Biochemist: The target is phosphinothricin N-acetyltransferase from Enterobacteriaceae.

Target sequence: MGKALLRYVIAWAETHGYRQLIAIVGDSNNEGSLKVHQQVGFTEIGALKDIGFKHGRWLDTVLLQRNLGEGNSTIPSDSGLVL

Starting nanobody, numbered sequentially: QVQLVESGGGLVQPGGSLRLSCAASGSIGSLDLMGWYRQAPGEQRESVASMFSNGATVYADSVKGRFTISRDNAKNTVALQMNSLKPEDTAVYYCHALLVGPDGDRNYWGQGTQVTVSS

Backbone model:
Amino acid sequence: MGKALLRYVIAWAETHGYRQLIAIVGDSNNEGSLKVHQQVGFTEIGALKDIGFKHGRWLDTVLLQRNLGEGNSTIPSDSGLVL
Amino acid sequence: QVQLVESGGGLVQPGGSLRLSCAASGSIGSLDLMGWYRQAPGEQRESVASMFSNGATVYADSVKGRFTISRDNAKNTVALQMNSLKPEDTAVYYCHALLVGPDGDRNYWGQGTQVTVSS
């Protein structure tokens, strides 16, 4: 996923009131994709081991997470359904 | 570090037009989102129009077809063309910008410009 598209998705999600964003990278060896996610504020939170198989090898799926907006610093019950 | 400066507010008759402009200054690259919010006395601040750096737009239902947002990404400027103005559009209009970063999002707000629609 390109950096520009990822920045757009993040900005879009924030304007729609989402507080968390989860990203999935299906190949743990894809260092470029993992770096791009980290550059825009994602943190790796885990991996699903050996759940993919391509090109003669098993692949892990990496999970990453990022806060949006206020994240967990406020409770959502007072924000309403704005979007 | 980033400063947003609005201009173009004022008094206008119902049915008239007004154009708001906003420029971002500071040592940053392209902003991911620029747009406009408004707040009338006794009301909550509401989103009016926003434009992403890729050109996608979002408008409040109450302004669709009457307001048009435009943006110059190279200059980090945004404008709001407001046509067919109604008394209900009377509010302070705030420029807003968002920058996505590795340490979280940065939200920037202007000081606001008054728009008054009255005969």

Structural biologist: All structures and binding effects here are computed predictions, with no experimental measurements behind them.

Biochemist: The first design is D105G, in the binder's CDR3. The aspartate forms a salt bridge with target R66 but rests against the like-charged target E14. What happens?

Structural biologist: Predicted binding is weaker, so the start remains the baseline. No reliable pose emerges, but glycine presumably gives up useful side-chain contacts.

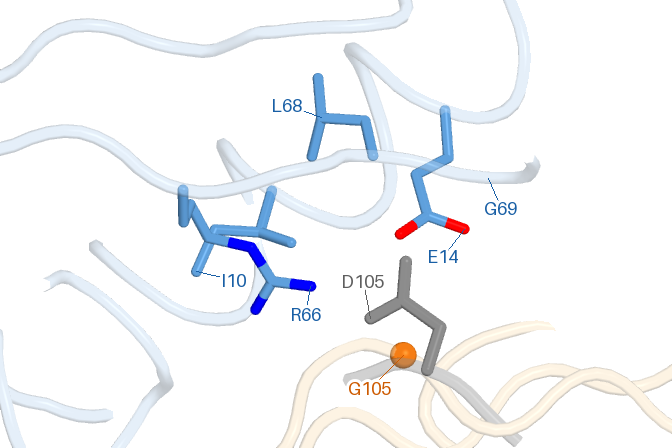
Binder D105G near target E14 and R66, with the old side chain gray, the new residue orange and target residues blue. Dashes in these pictures mark polar contacts in a single prediction; the text goes by what most predictions agree on, which may be fewer bonds.

Biochemist: What about N54Y/G101Y/D105M? Besides changing 105, it replaces CDR2's N54, which lies against target Y8, and CDR3's G101, which grazes target Q39, V40, G41 and R66.

Structural biologist: The modelled interaction gets weaker. With simultaneous swaps and no dependable pose, none can be singled out.

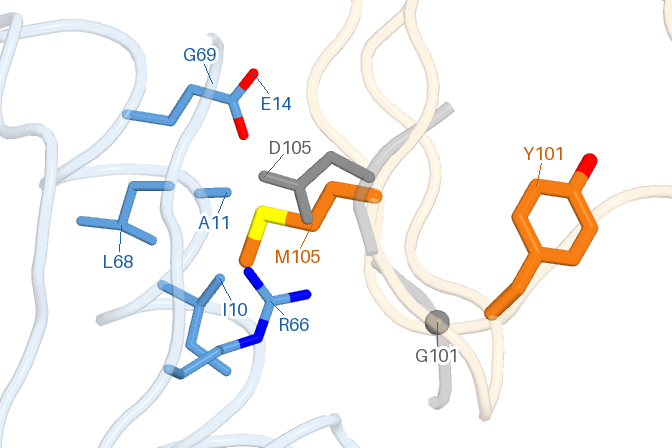
Binder D105M/G101Y, overlaid on the earlier pose near target I10, E14 and R66.

Biochemist: And V100I/P102V/D105H, all in CDR3? V100 touches target I10 and hydrogen-bonds through its backbone to target R7, while P102 skims target Q38 through G41.

Structural biologist: Binding is predicted to be weaker. The binder's placement is uncertain, leaving the cause unresolved.

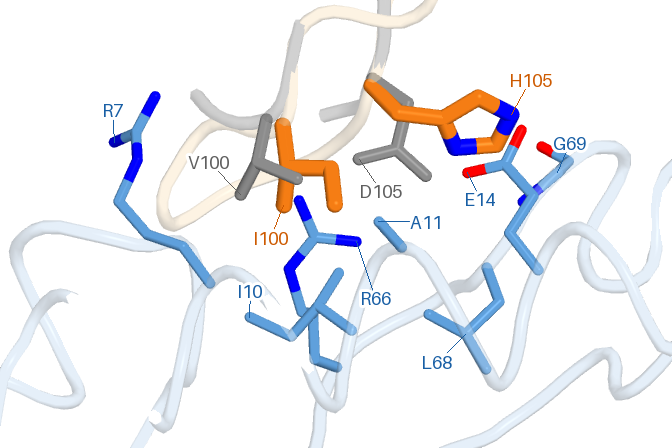
Binder D105H/V100I, overlaid on the earlier pose near target R7, I10, E14 and R66.

Biochemist: How does D105Y fare alone, replacing the acid beside target E14 and R66 with an aromatic ring?

Structural biologist: It weakens the modelled interaction and yields no trustworthy pose. Tyrosine cannot keep the salt bridge and may be too bulky here.

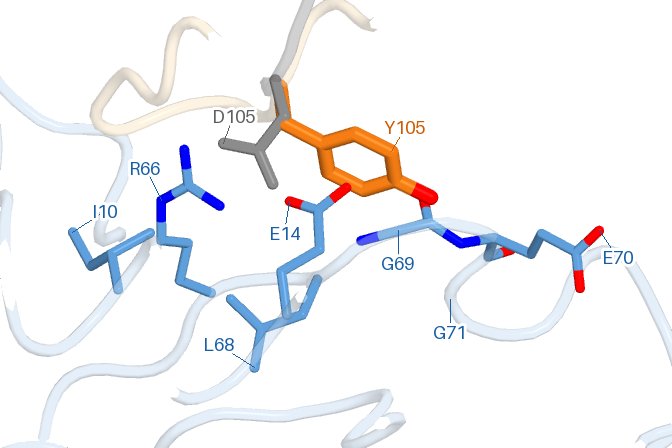
Binder D105Y, overlaid on the earlier pose near target E14, R66 and L68.

Biochemist: Take F52M/V100W/D105Y. CDR2's F52 nestles against target Y8, A11 and W12, while binder V100 and D105 have their original contacts.

Structural biologist: Predicted binding comes out weaker, with no clear placement. D105Y is already unfavorable alone, so this says little about the other swaps.

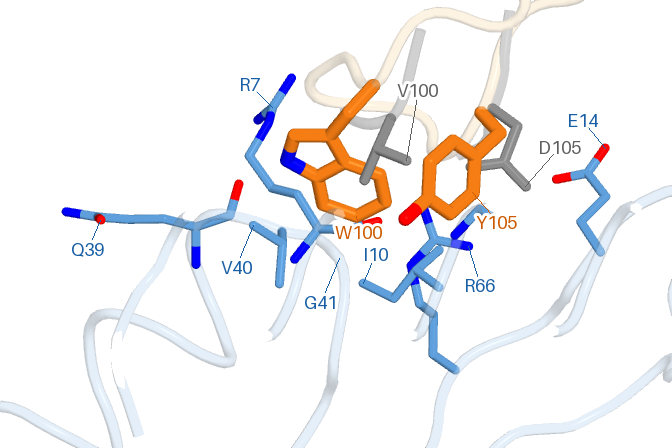
Binder D105Y/V100W, overlaid on the earlier pose near target R7, I10, E14 and R66.

Biochemist: What does D105N do, turning the acid beside target E14 and R66 into an amide?

Structural biologist: The modelled interaction gets stronger, and this becomes the baseline. N105 hydrogen-bonds to both target residues and still rests against E14, while binder V100 gains packing against target R7. Asparagine keeps aspartate's size and can both donate and accept hydrogen bonds, so it probably serves these oppositely charged neighbors without repelling either.

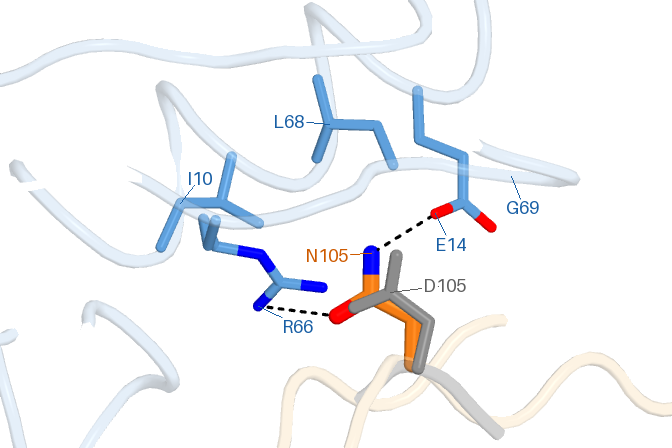
Binder D105N beside target E14 and R66.

Biochemist: Consider F52I/P102A/N107S. Binder F52 sits against target Y8, A11 and W12, binder P102 brushes target Q38 through G41, and CDR3's N107 hydrogen-bonds to target E14.

Structural biologist: Predicted binding is much weaker, and no convincing pose appears. Losing the aromatic ring or shortening the hydrogen-bonding side chain could matter, but neither effect is isolated.

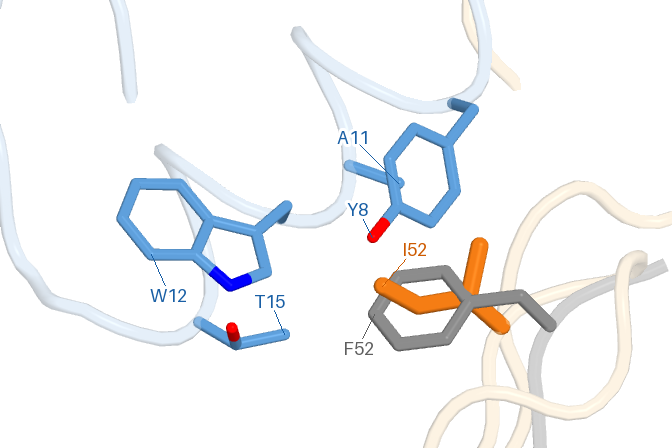
Binder F52I beside target Y8, A11, W12 and T15.

Biochemist: And D32H, in CDR1? The aspartate leans on target R7 and forms a salt bridge with it.

Structural biologist: Here the modelled interaction becomes far weaker. The new contacts are uncertain, but a mostly neutral histidine would likely forfeit that charge pairing.

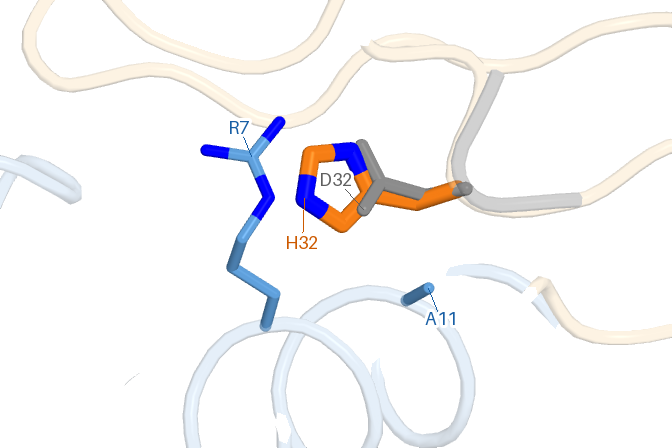
Binder D32H, overlaid on the earlier pose near target R7 and A11.

Biochemist: What about G101R? That glycine makes only glancing contact with target Q39, V40, G41 and R66.

Structural biologist: Predicted binding is stronger, so the swap joins D105N in the baseline. R101 hydrogen-bonds through its backbone to target R66. Binder V100 gains packing against target A11, while binder D32 loses its packing against target R7 but keeps the salt bridge. Since the new bond uses the backbone, replacing flexible glycine may help by settling the loop's shape.

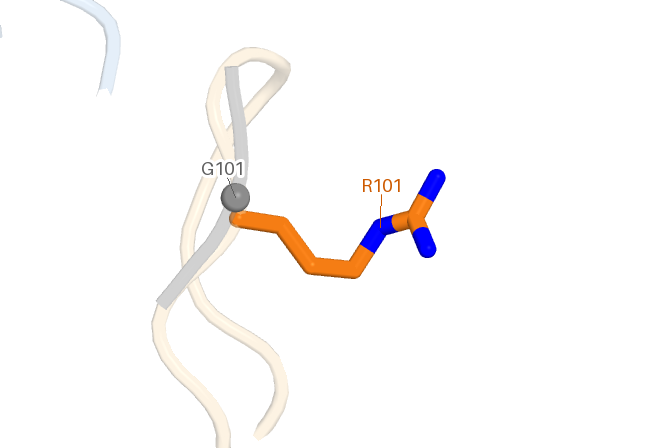
Binder G101R, with no target residue close enough to be drawn.

Biochemist: How about V58E, in CDR2, where valine has no consistent contact with the target?

Structural biologist: Predicted binding is essentially unchanged, and the baseline keeps valine. E58 does hydrogen-bond to target W12 and H16, but the cost of taking a charged group out of water may offset that.

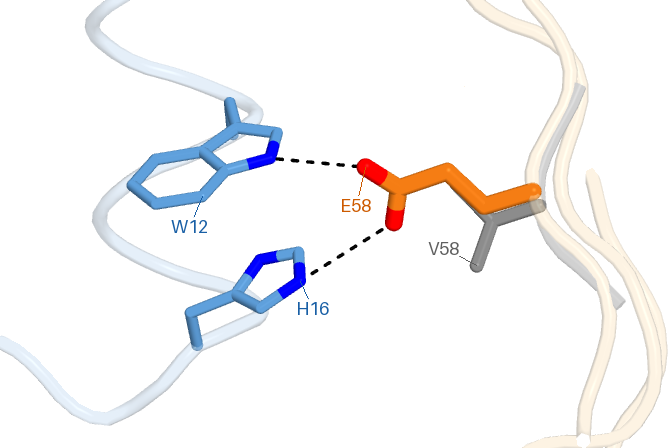
Binder V58E beside target W12 and H16.

Biochemist: G104P replaces a CDR3 glycine that just brushes target R66. What follows?

Structural biologist: A much weaker modelled interaction, without a reliable pose. So slight a contact hardly explains it, but proline may forbid a backbone shape needed to position the neighboring binder N105.

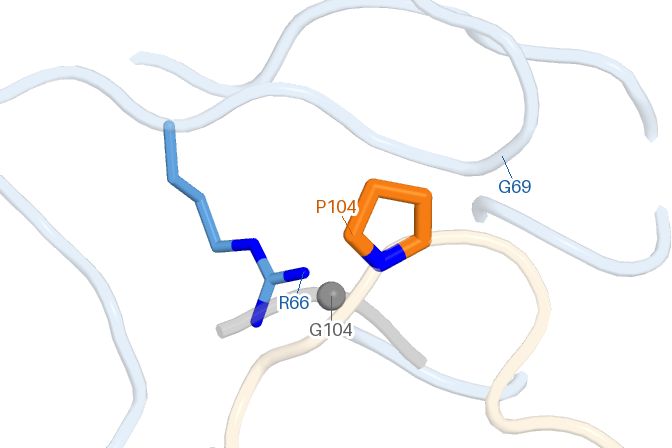
Binder G104P near target R66 and G69.

Biochemist: What of N54F/R101L/N105A? Binder N54 touches target Y8, R101's backbone bonds to target R66, and N105 links target E14 and R66.

Structural biologist: Binding is predicted to be far weaker, and the placement is unclear. Alanine cannot make the amide's hydrogen bonds, though the other swaps may contribute too.

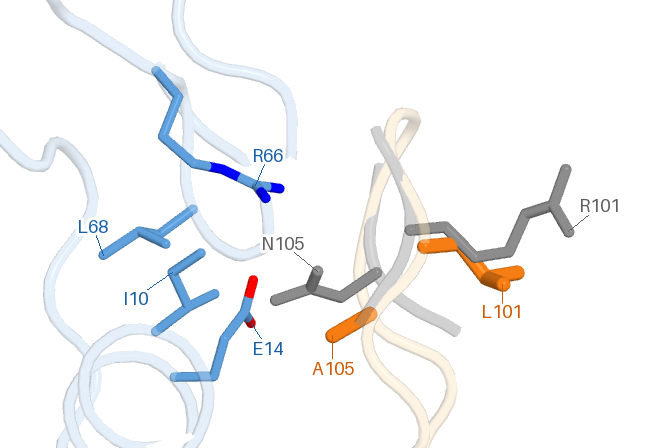
Binder N105A/R101L near target I10, E14 and R66.

Biochemist: And N105K alone, putting a positive charge where the amide bonds to target E14 and R66?

Structural biologist: The modelled interaction weakens sharply, with no dependable pose. Lysine could attract E14, but it is longer than asparagine and may repel R66.

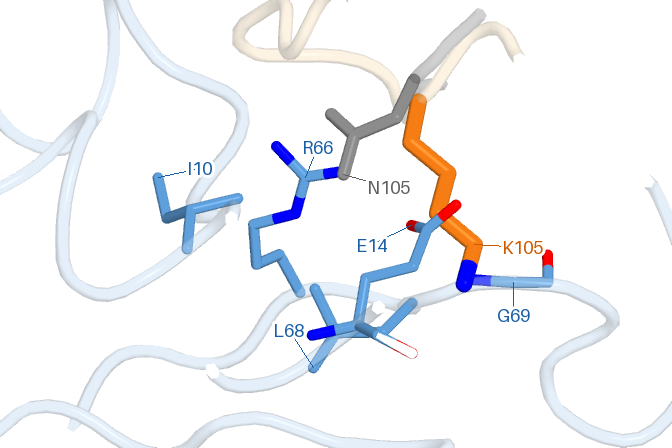
Binder N105K, overlaid on the earlier pose near target E14 and R66.

Biochemist: Take S30I/V58E/P102A. Neither CDR1's S30 nor CDR2's V58 contacts the target consistently, and P102 only skims target Q38 through G41.

Structural biologist: Predicted binding gets stronger, and all three swaps enter the baseline. E58 again hydrogen-bonds to target W12 and H16, binder I30 makes no stable contact, and A102 grazes the same stretch as proline. V58E alone makes little difference, so the contacts do not explain the gain. Altered loop behavior or a combined effect is possible.

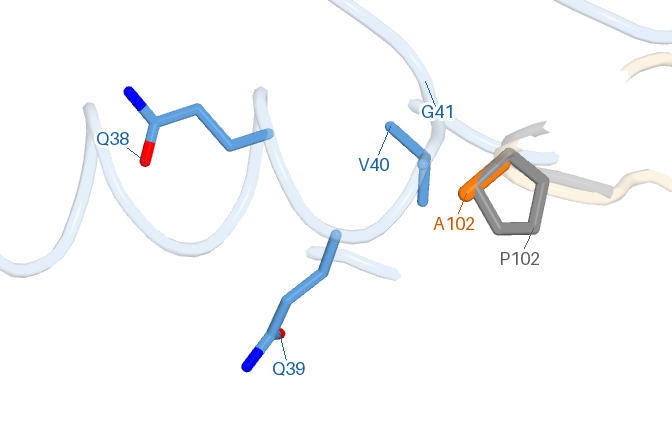
Binder P102A near target Q38, Q39, V40 and G41.

Biochemist: What does V100D do? The valine now nestles against target R7, I10 and A11, with its backbone bonded to R7.

Structural biologist: It makes predicted binding much weaker. No clear pose emerges, but burying a charge against those largely nonpolar surfaces is probably costly, even with an arginine nearby.

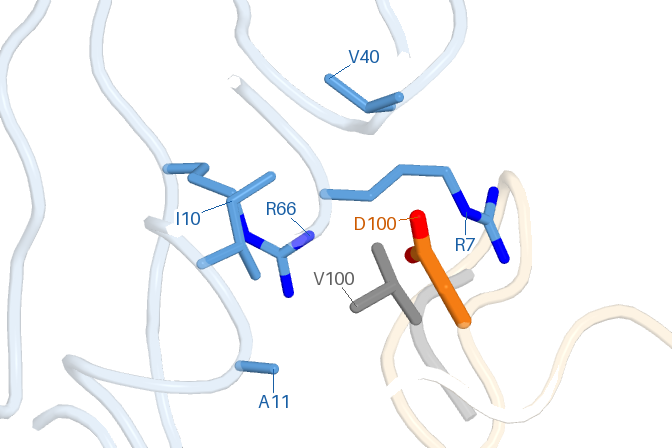
Binder V100D, overlaid on the earlier pose near target R7, I10 and A11.

Biochemist: And V100Q, putting a neutral amide in valine's place against target R7, I10 and A11?

Structural biologist: The modelled interaction is far weaker here too. Q100 hydrogen-bonds to the backbone of target R7 and still touches R7 and I10. However, the pose shifts, and neither Q100 nor binder L98 packs against target A11. The site seems to prefer a compact, nonpolar side chain.

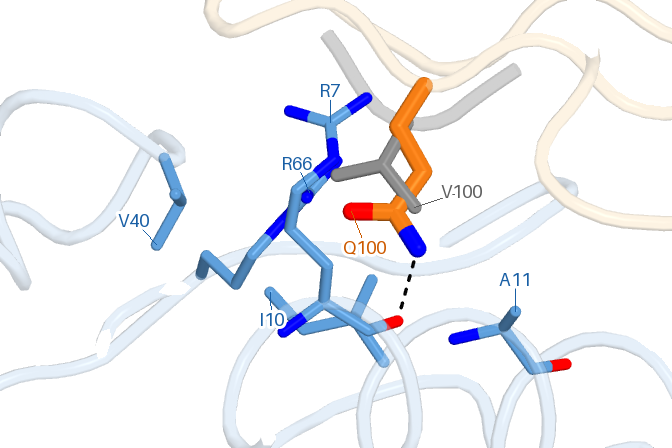
Binder V100Q beside target R7, I10 and A11.

Biochemist: How does N105K fare on the current baseline, where asparagine still bonds to target E14 and R66?

Structural biologist: Predicted binding is again much weaker. K105 rests against target E14 and forms a salt bridge with it, and binder G104 gains a backbone hydrogen bond to target R66. But the amide's bonds disappear, as does binder N107's bond to E14. Binder L98 and V100 also lose packing against target E14 and R7, respectively. The salt bridge apparently cannot repay that disruption.

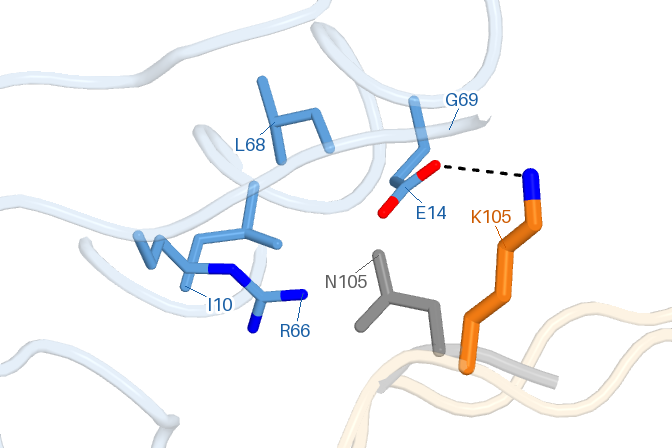
Binder N105K beside target E14 and R66.

Biochemist: Which design is best overall?

Structural biologist: The one carrying S30I/V58E/G101R/P102A/D105N. Its predicted binding is far stronger than the start's, although confidence in the modelled interface is moderate.

Its sequence: QVQLVESGGGLVQPGGSLRLSCAASGSIGILDLMGWYRQAPGEQRESVASMFSNGATEYADSVKGRFTISRDNAKNTVALQMNSLKPEDTAVYYCHALLVRADGNRNYWGQGTQVTVSS

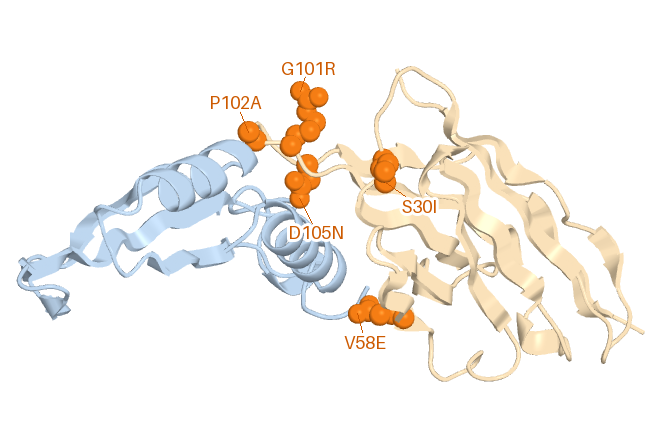
The whole final complex, with the target pale blue, the binder pale orange and side chains that differ from the start as orange spheres.

Biochemist: So what does this target want from a binder?

Structural biologist: The predictions favor nonpolar packing along the target helix from R7 to H16, with well-matched polar partners alongside. Binder position 100 suits a compact hydrophobe like valine against target R7, I10 and A11. Position 105 suits a small neutral amide between target E14 and R66, and position 32 an acid facing target R7. Arginine is favored over glycine at binder 101, and glycine over proline at 104.

The best model also places binder F52 against target Y8, A11 and W12, binder L98 against target A11 and E14, and binder N107 in a hydrogen bond with E14. Binder N54 and A56 touch target Y8, and binder L33 touches target T15. None of these is varied alone, so their preferences are less certain. Binder E58 reaches target W12 and H16, but accompanies a predicted gain only alongside S30I/P102A.

The predictions disfavor aspartate or glutamine at 100, histidine at 32, and glycine, tyrosine or lysine at 105. They also argue against adding a hydrogen bond or salt bridge at the expense of the surrounding packing.